The site on this target, a VRR-NUC domain-containing protein from Methylocucumis oryzae, posed a problem of mixed chemistry. Its largely helical surface sets leucines and aromatic rings among acids, bases and glutamines, so a binder had to cover the greasy parts without stranding polar groups away from water. The binder was a nanobody, numbered here sequentially along its chain rather than by an antibody scheme. All the structures and changes in binding came from computation, not experiment.

Target: MPKQSEHDEQKLFFTWVRLQYPSIPVFAIPNGGHRHVITAKKLKAEGVLAGVPDIFVADGNPGLFIEMKAKKGQVSEHQKSMIEWLNKMGYQVKVCFGFDEARACVVEYLK

Starting nanobody: EVQLVESGGGLVQAGGSLRLSCVASGIDIKDDIMAWYRQPPGNERDWVATITKSKTYYADSVKGRFTVSRDNAKNTLYLQMNSLEPEDTATYYCWDDDEFIWGQGTLVTVSS

Predicted complex (target, then binder):
């Protein structure tokens, strides 16, 4: 039952957003987990920054970051620090629990 | 050849109901992620509803009035539209996300 993953919700979101707003670049930001020590070290060396949200809506005004969580997911301390930093730089950052919340965040942001 | 064909559109007065059908051929739609979108005249395409293997999702503007469902035996996706309003006037399209295909659309006109 709780195996409905962030992946499933994120897939639904990308299908919807790309069909609904085809003129806006919206893309995933891979923030690799520490599955393998070598992979994690390589990603960090290549510029992966801990806590960066999963999704960016690049509409140019100035942009919306979305952290996608399954219903029981929690925001880590790295994520909280990154959200604060991105907000300080002028970006909106929203933590969304599932497709419906992420969709609503995008709709409100693009008003 | 893989096809989605919508039907069931027409002219209806406000407050009325329509049931749209989307018949698939060349594929089996069982468990596919499928959706309804609509394009009002002169406006952009808007999401209406999505069905997955286990869940349905609805745009706020249609929640409680529209119901998406699927009949696997008939290989058909449905959209039951109740309490229709003039703002629901649009061409309605069926989308299969697993096959990345659109139907041709069916026009719904809701008169006041």
């Amino acid at each position: 039952m709780p195996k409905q993953s962030e992946h499933d919700e994120q897939k639904l979101f990308f299908t919807w957003v790309r069909l609904q707003y085809p003129s806006i670049p919206v893309f995933a930001i891979p923030n690799g987990g520490h599955r393998h020590v070598i992979t994690a070290k390589k990603l960090k060396a290549e510029g992966v920054l801990a806590g960066v949200p999963d999704i960016f809506v690049a509409d140019g005004n100035p942009g919306l970051f979305i952290e996608m969580k399954a219903k029981k997911g929690q925001v880590s301390e790295h994520q909280k620090s990154m959200i604060e930093w991105l907000n300080k730089m002028g970006y909106q950052v929203k933590v969304c629990f599932g497709f419906d919340e992420a969709r609503a965040c995008v709709v409100e942001y693009l008003k | 050849e893989v096809q989605l064909v919508e039907s069931g559109g027409g002219l209806v007065q406000a407050g009325g109901s329509l049931r749209l059908s989307c018949v698939a051929s060349g594929i089996d739609i069982k468990d596919d992620i499928m959706a309804w979108y609509r394009q009002p005249p002169g406006n952009e395409r808007d999401w209406v509803a999505t069905i997955t293997k286990s869940k349905t999702y609805y745009a706020d503007s249609v929640k409680g009035r529209f119901t998406v469902s699927r009949d696997n035996a008939k290989n058909t996706l449905y959209l039951q539209m109740n309490s229709l309003e003039p703002e629901d006037t649009a061409t309605y399209y069926c989308w299969d996300d697993d096959e990345f295909i659109w139907g041709q659309g069916t026009l719904v006109t809701v008169s006041s």

In the starting model, the nanobody's framework residues Tyr37 and Trp102 joined Trp95 of CDR3 around the target's Leu19. Framework Trp47 lay against the target's Trp16, Phe99 and Arg103, while Arg45, Asp46 and Trp47 hydrogen-bonded to its Gln20. CDR1 and CDR2 met the target around Leu12. Each round was compared with the best design up to that point, the working design.

## Round 1: positions 57 and 97

The first variant changed tyrosine 57 to aspartate and aspartate 97 to serine, and the predicted verdict was a severely impaired binder. Tyr57, in CDR2, had rested on the target's Leu12 and Phe99, and Asp97, in CDR3, had hydrogen-bonded to its Thr15. The variant could not be placed reliably on the target. A carboxylate is a poor substitute for a ring on a hydrophobic patch, but either mutation could have contributed. The starting design was retained.

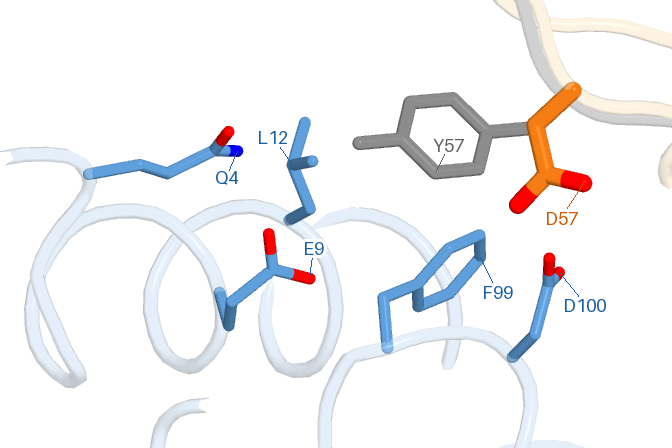
Tyrosine 57 to aspartate, overlaid on the earlier pose near the target's Leu12 and Phe99, with the old side chain gray, the new one orange and target residues blue. The close-ups each come from a single predicted structure, whose polar contacts are dashed; a bond that most other predictions lack is treated as absent in the text.

## Round 2: positions 33 and 55

Changing isoleucine 33 to methionine and lysine 55 to valine likely made a tighter binder. In CDR1, Ile33 had touched the target's Lys11 and Leu12; the longer, more flexible methionine kept both and reached Thr15, a helical turn farther along. In CDR2, valine leaned on the target's Gln4 as lysine had, but without a charge. This round could not divide the credit, and both mutations entered the working design.

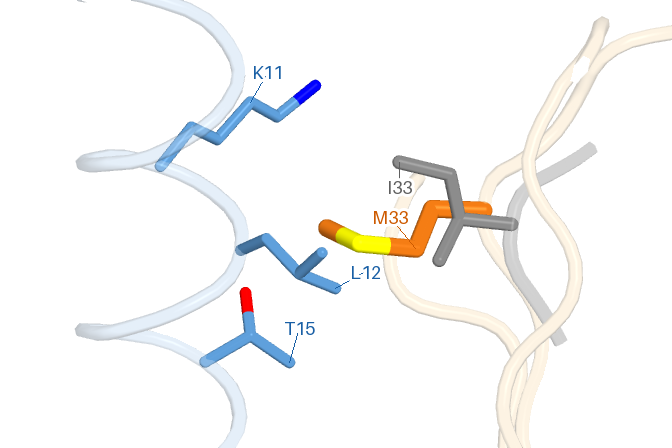
Isoleucine 33 to methionine beside the target's Lys11, Leu12 and Thr15.

## Round 3: positions 54, 55 and 56

Introducing serine 54 to proline, valine 55 to glutamate and threonine 56 to arginine left predicted binding about the same. Proline settled against the target's Pro2 and Gln4, which serine had only grazed. Glutamate kept the Gln4 contact, and neither residue at 56 engaged the target consistently. This stretch of CDR2 seemed tolerant, although opposing effects might have cancelled. Nothing was carried forward.

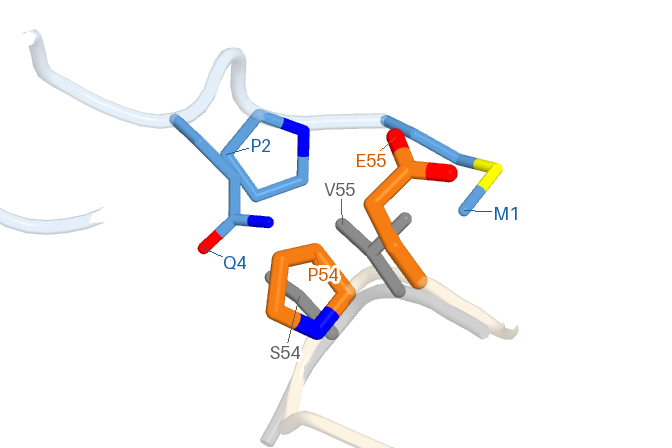
Valine 55 to glutamate and serine 54 to proline near the target's Met1, Pro2 and Gln4.

## Round 4: position 55

For valine 55 to arginine alone, the computed verdict was weaker binding. Yet arginine kept the contact with the target's Gln4, hydrogen-bonded to the backbone of Pro2 and formed a salt bridge with Glu9. Those contacts do not explain the loss. Exposed ion pairs often barely repay the cost of shedding water and ordering a long side chain, which may have mattered in this setting. Valine stayed.

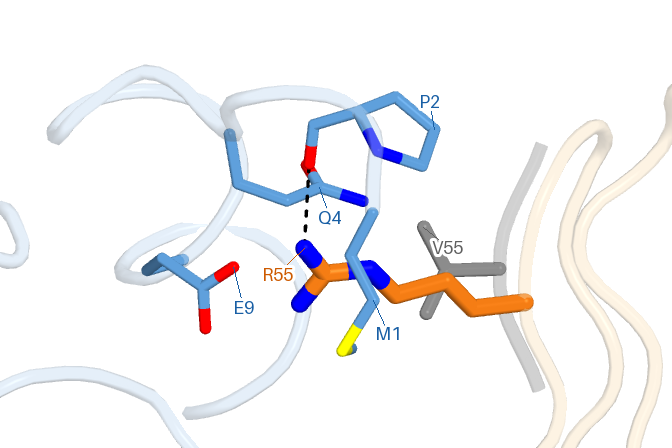
Valine 55 to arginine with the target's Pro2, Gln4 and Glu9.

## Round 5: position 57

Tyrosine 57 to tryptophan was evaluated next, and it hurt predicted binding badly. Tyrosine had fitted against the target's Leu12 and Phe99, whereas the tryptophan variant had no dependable bound model. Aromatic character was evidently not enough; the larger indole may have been the wrong shape for the space. The mutation was dropped.

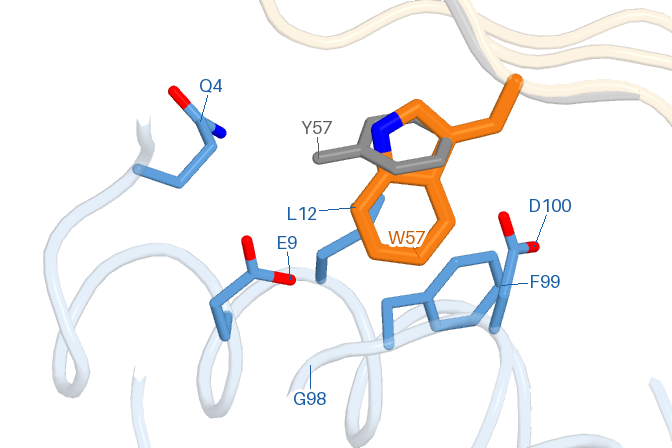
Tyrosine 57 to tryptophan, superimposed on the earlier pose near the target's Leu12, Phe99 and Asp100.

## Round 6: position 55

Reverting valine 55 to lysine loosened the binder's modelled grip. Lysine made a salt bridge with the target's Glu9 but gave up valine's contact with Gln4. Because Met33 remained, this isolated part of round 2: valine was favored over lysine in this background. Again, pairing with Glu9 did not guarantee a gain, and valine was kept.

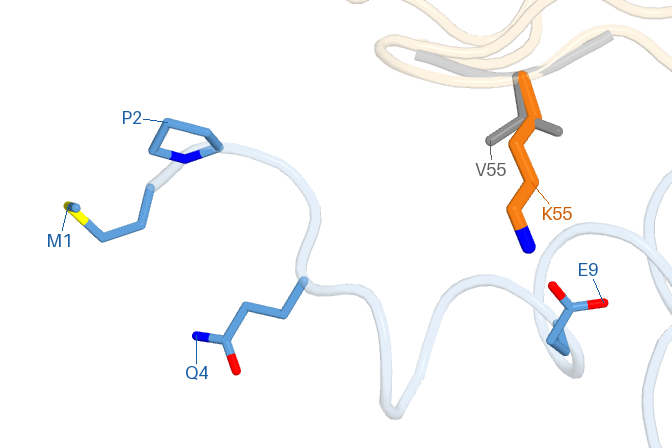
Valine 55 to lysine near the target's Gln4 and Glu9.

## Round 7: positions 33 and 55

The variant with methionine 33 to leucine and valine 55 to leucine was predicted to be a roughly equivalent binder. Leu33 covered the target's Lys11, Leu12 and Thr15 just as methionine had, and Leu55 still met Gln4. Similar aliphatic side chains appeared able to do the same jobs. The working design did not change.

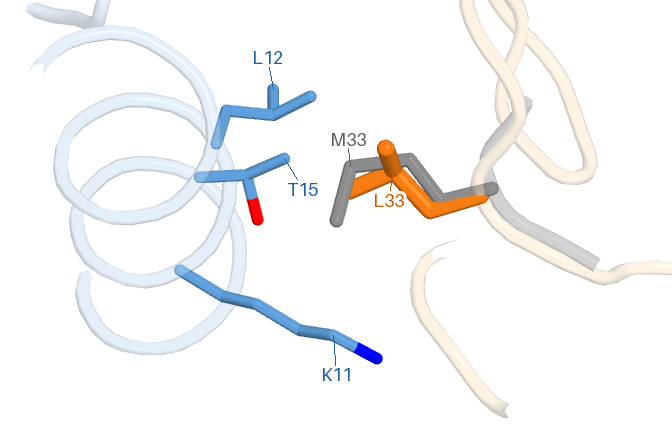
Methionine 33 to leucine against the target's Lys11, Leu12 and Thr15.

## Round 8: position 57

Tyrosine 57 to methionine likely made a far looser binder. With the ring removed from the target's Leu12 and Phe99, no convincing complex emerged. Methionine is hydrophobic and adaptable, so the result suggested that this patch needed a flat, rigid surface as well as grease. Tyrosine remained.

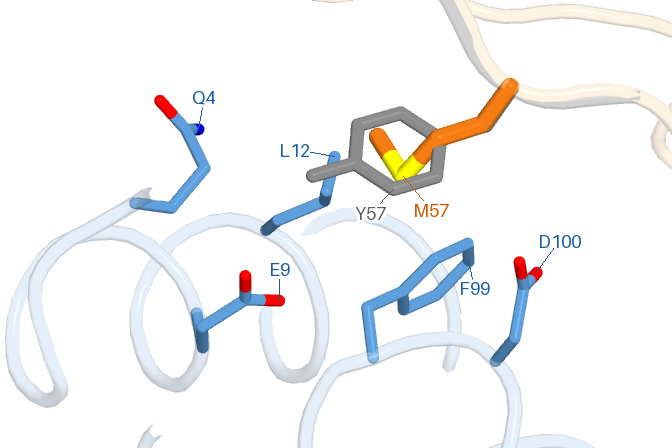
Tyrosine 57 to methionine, placed on the earlier pose beside the target's Leu12 and Phe99.

## Round 9: positions 55 and 97

Introducing valine 55 to leucine with aspartate 97 to arginine lowered predicted binding sharply. The old residues had touched the target's Gln4 and Thr15 respectively, and the variant's position was too uncertain to assign new contacts. Since Leu55 had been tolerated in round 7, suspicion fell on Arg97, which replaced a short hydrogen-bond acceptor with a long cation near the target's Lys11. It was not tested alone, however. Both mutations were discarded.

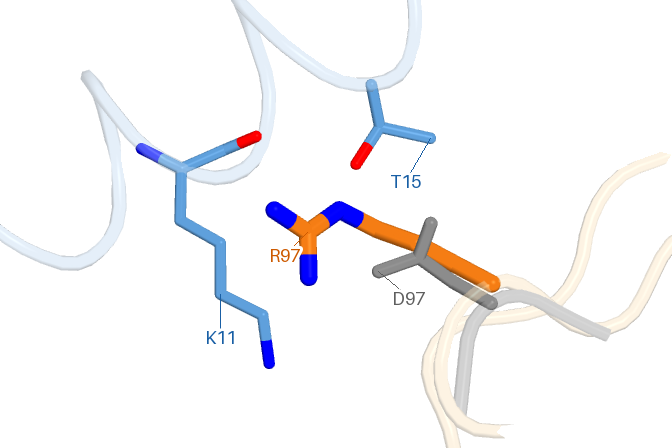
Aspartate 97 to arginine, overlaid on the earlier pose near the target's Lys11 and Thr15.

## Round 10: positions 52, 57 and 97

For threonine 52 to valine, tyrosine 57 to asparagine and aspartate 97 to tryptophan together, the computed verdict was much worse binding. Thr52, in CDR2, only brushed the target's Gln4 in the working design. The other mutations removed the ring over its Leu12 and Phe99 and the carboxylate bonded to its Thr15. No trustworthy binding arrangement was found, the blame could not be apportioned, and none of the three was kept.

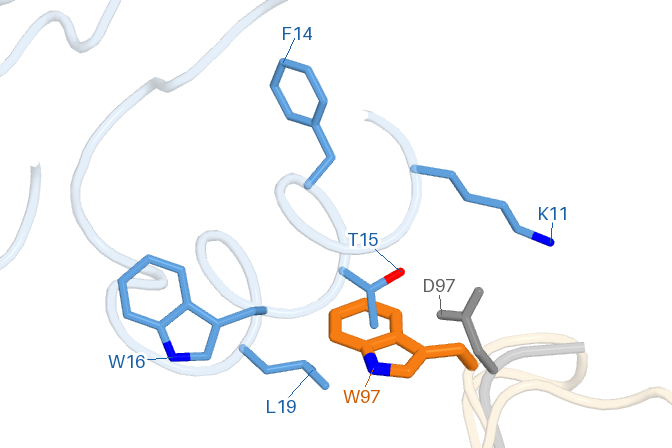
Aspartate 97 to tryptophan, superimposed on the earlier pose near the target's Lys11, Thr15 and Leu19.

## Round 11: position 57

When tyrosine 57 to glycine was evaluated, predicted binding suffered greatly, and the binder no longer took up a well-defined position. Glycine offers nothing to cover the target's Leu12 and Phe99, and it also makes a backbone more flexible. Crowding could hardly explain this result, so the ring itself probably supplied something important. Tyrosine was retained.

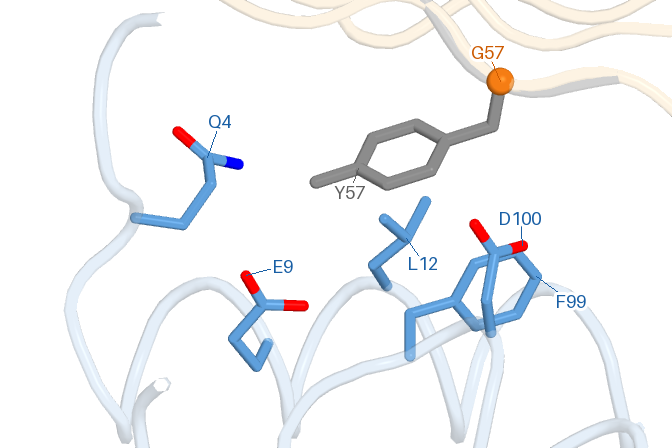
Tyrosine 57 to glycine, placed on the earlier pose by the target's Leu12 and Phe99.

## Round 12: position 56

The binder was altered by threonine 56 to methionine, and its expected grip stayed much as it was. Neither side chain made lasting contact with the target. As in round 3, position 56 seemed to lie outside the interface, where added hydrophobic surface had nothing to bury. The mutation was not adopted.

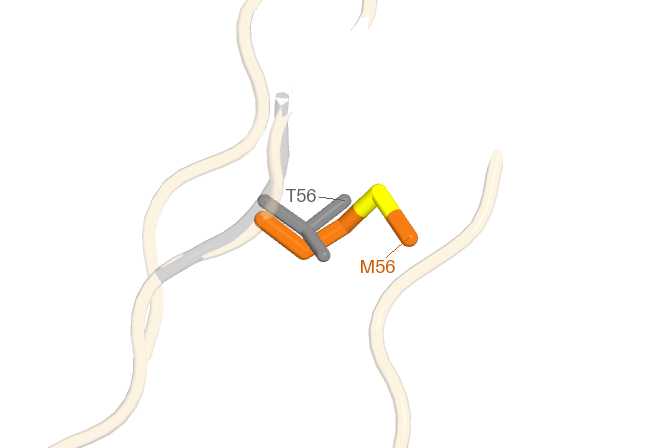
Threonine 56 to methionine, with no target residue near enough to be drawn.

## Round 13: position 52

Threonine 52 to tryptophan gave an improved binder in the prediction. Where threonine had just skimmed the target's Gln4, the indole spread across Asp8, Lys11 and Leu12. New salt bridges joined the binder's Lys53 to the target's Asp8 and the binder's Asp97 to the target's Lys11, although Asp97 lost its close packing against Thr15. The broad ring probably filled underused space along the helix, and the neighboring ion pairs may have helped. Trp52 joined the working design.

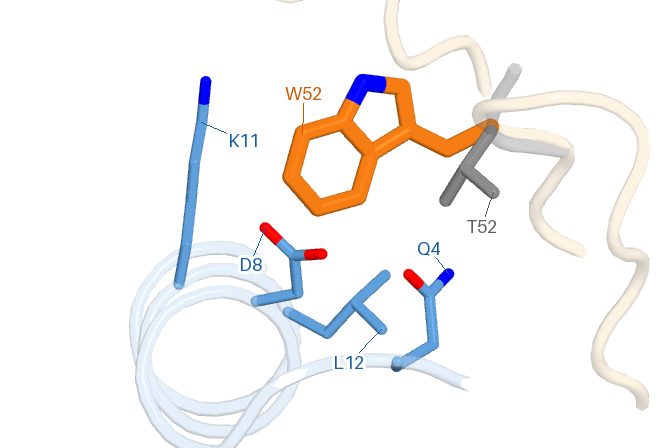
Threonine 52 to tryptophan with the target's Gln4, Asp8, Lys11 and Leu12.

## Round 14: positions 52 and 57

Changing tryptophan 52 to threonine and tyrosine 57 to aspartate likely made a much looser binder, and no credible complex was obtained. The first mutation took the indole off the target's Asp8, Lys11 and Leu12. The second removed a residue that now hydrogen-bonded to its Gln4 besides covering Leu12 and Phe99. This variant was simply the round 2 design with Asp57, so that aspartate was enough to upset the modelled interface. Both aromatics stayed.

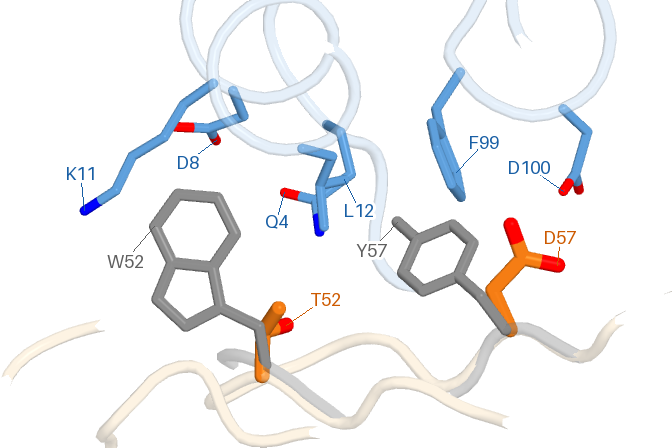
Tyrosine 57 to aspartate and tryptophan 52 to threonine, overlaid on the earlier pose near the target's Asp8, Lys11, Leu12 and Phe99.

## Round 15: positions 33 and 55

Introducing methionine 33 to isoleucine and valine 55 to arginine left predicted binding essentially intact. Isoleucine lost touch with the target's Thr15. Val55 had by now been resting on the target's Pro2, and arginine paired instead with Asp8 and Glu9. Elsewhere, the binder's Asp97 regained its packing against Thr15, but the salt bridges of Lys53 and Asp97 vanished, as did Arg45's backbone hydrogen bond with the target's Gln20. Gains and losses may have balanced, and the working design was unchanged.

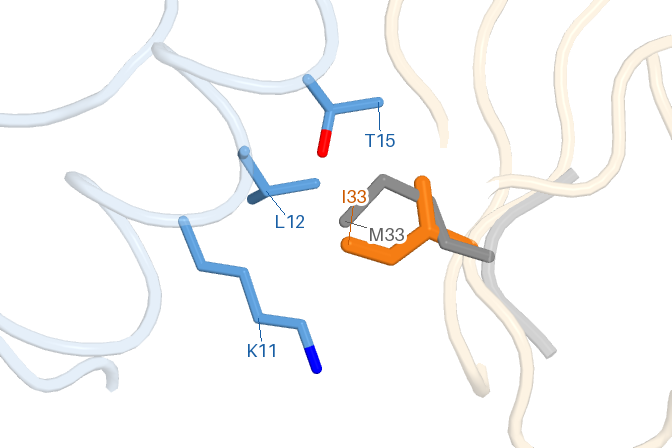
Methionine 33 to isoleucine beside the target's Lys11, Leu12 and Thr15.

## Round 16: positions 57 and 95

For tyrosine 57 to glutamine with tryptophan 95 to threonine, the computed verdict was drastically worsened binding. Small or polar side chains replaced the rings that had covered the target's Leu12 and Phe99, and its Thr15 and Leu19, and the variant could not be positioned with any certainty. Given how sensitive position 57 had been, this said little about Trp95 itself. Neither mutation was kept.

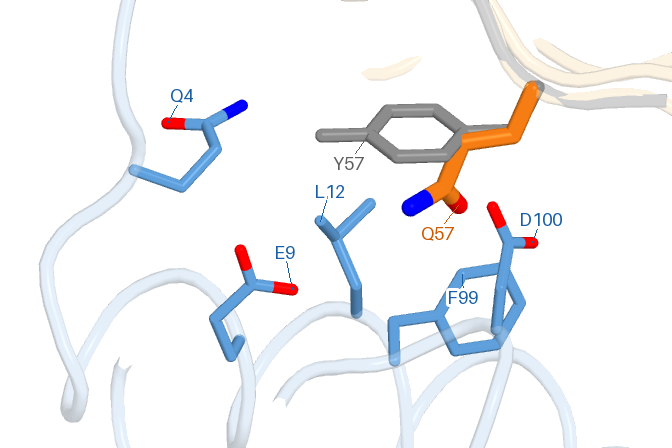
Tyrosine 57 to glutamine, superimposed on the earlier pose near the target's Gln4, Leu12 and Phe99.

## Round 17: positions 55, 57 and 100

Valine 55 to arginine, tyrosine 57 to phenylalanine and phenylalanine 100 to lysine were evaluated together, and they helped predicted binding. Arg55 exchanged valine's contact with the target's Pro2 for one with Gln4 and a salt bridge to Glu9. Phe57 lost the hydrogen bond to Gln4 but kept a six-membered ring on Leu12 and Phe99, suggesting that the hydroxyl was dispensable. Position 100, in CDR3, had no regular target contact before or after.

The binder's Lys53 also closed against the target's Asp8, and its Asp97 against Thr15, while the Asp97 salt bridge to Lys11 and the Arg45 backbone bond to Gln20 were lost. No single mutation could be credited, particularly as Arg55 had been unfavorable in round 4. All three were carried forward.

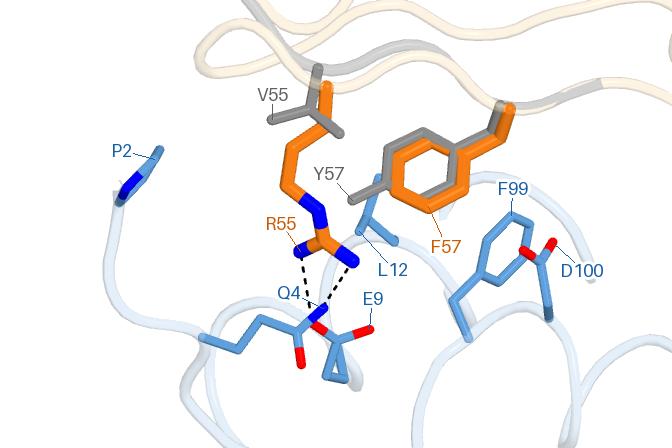
Tyrosine 57 to phenylalanine and valine 55 to arginine with the target's Gln4, Glu9, Leu12 and Phe99.

## The resulting design

The round 17 variant was the best overall, with a confidently modelled interface and predicted binding far better than at the start. It differed from the original at Met33, Trp52, Arg55, Phe57 and Lys100.

Final nanobody: EVQLVESGGGLVQAGGSLRLSCVASGIDIKDDMMAWYRQPPGNERDWVATIWKSRTFYADSVKGRFTVSRDNAKNTLYLQMNSLEPEDTATYYCWDDDEKIWGQGTLVTVSS

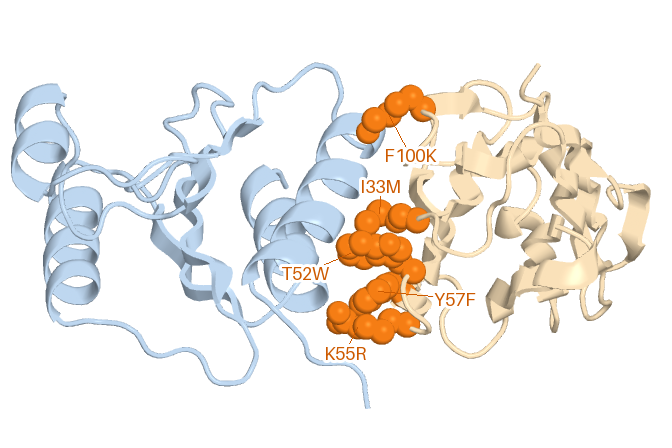
The whole final complex, with the target pale blue, the binder pale orange and the side chains that differ from the start as orange spheres.

## What this target wants

The predictions favored hydrophobic cover around the target's Leu12. That meant tyrosine or phenylalanine at binder position 57, bridging to the target's Phe99; tryptophan at 52, lying across its Asp8, Lys11 and Leu12; and an aliphatic residue such as methionine or leucine at 33. The binder's Trp47 remained against the target's Trp16, Phe99 and Arg103, and its Tyr37, Trp95 and Trp102 around Leu19, though none of these was tested alone.

Polar contacts completed the final model: the binder's Lys53 with the target's Asp8, Arg55 with Glu9, Asp60 with Arg103, Asp46 and the Trp47 backbone with Gln20, and Asp97 with Thr15. Aspartate was the cautious choice at 97, since every variant replacing it fared badly, albeit always alongside other mutations. The best residue at 55 depended on its neighbors, and 56 offered little. The binder's Lys63 still sat near the like-charged Arg103 of the target, a possible liability that went untested.

Above all, the predictions argued against putting a small, flexible, polar aliphatic or oversized side chain at position 57, and against assuming that an extra salt bridge at the edge of the site would tighten binding.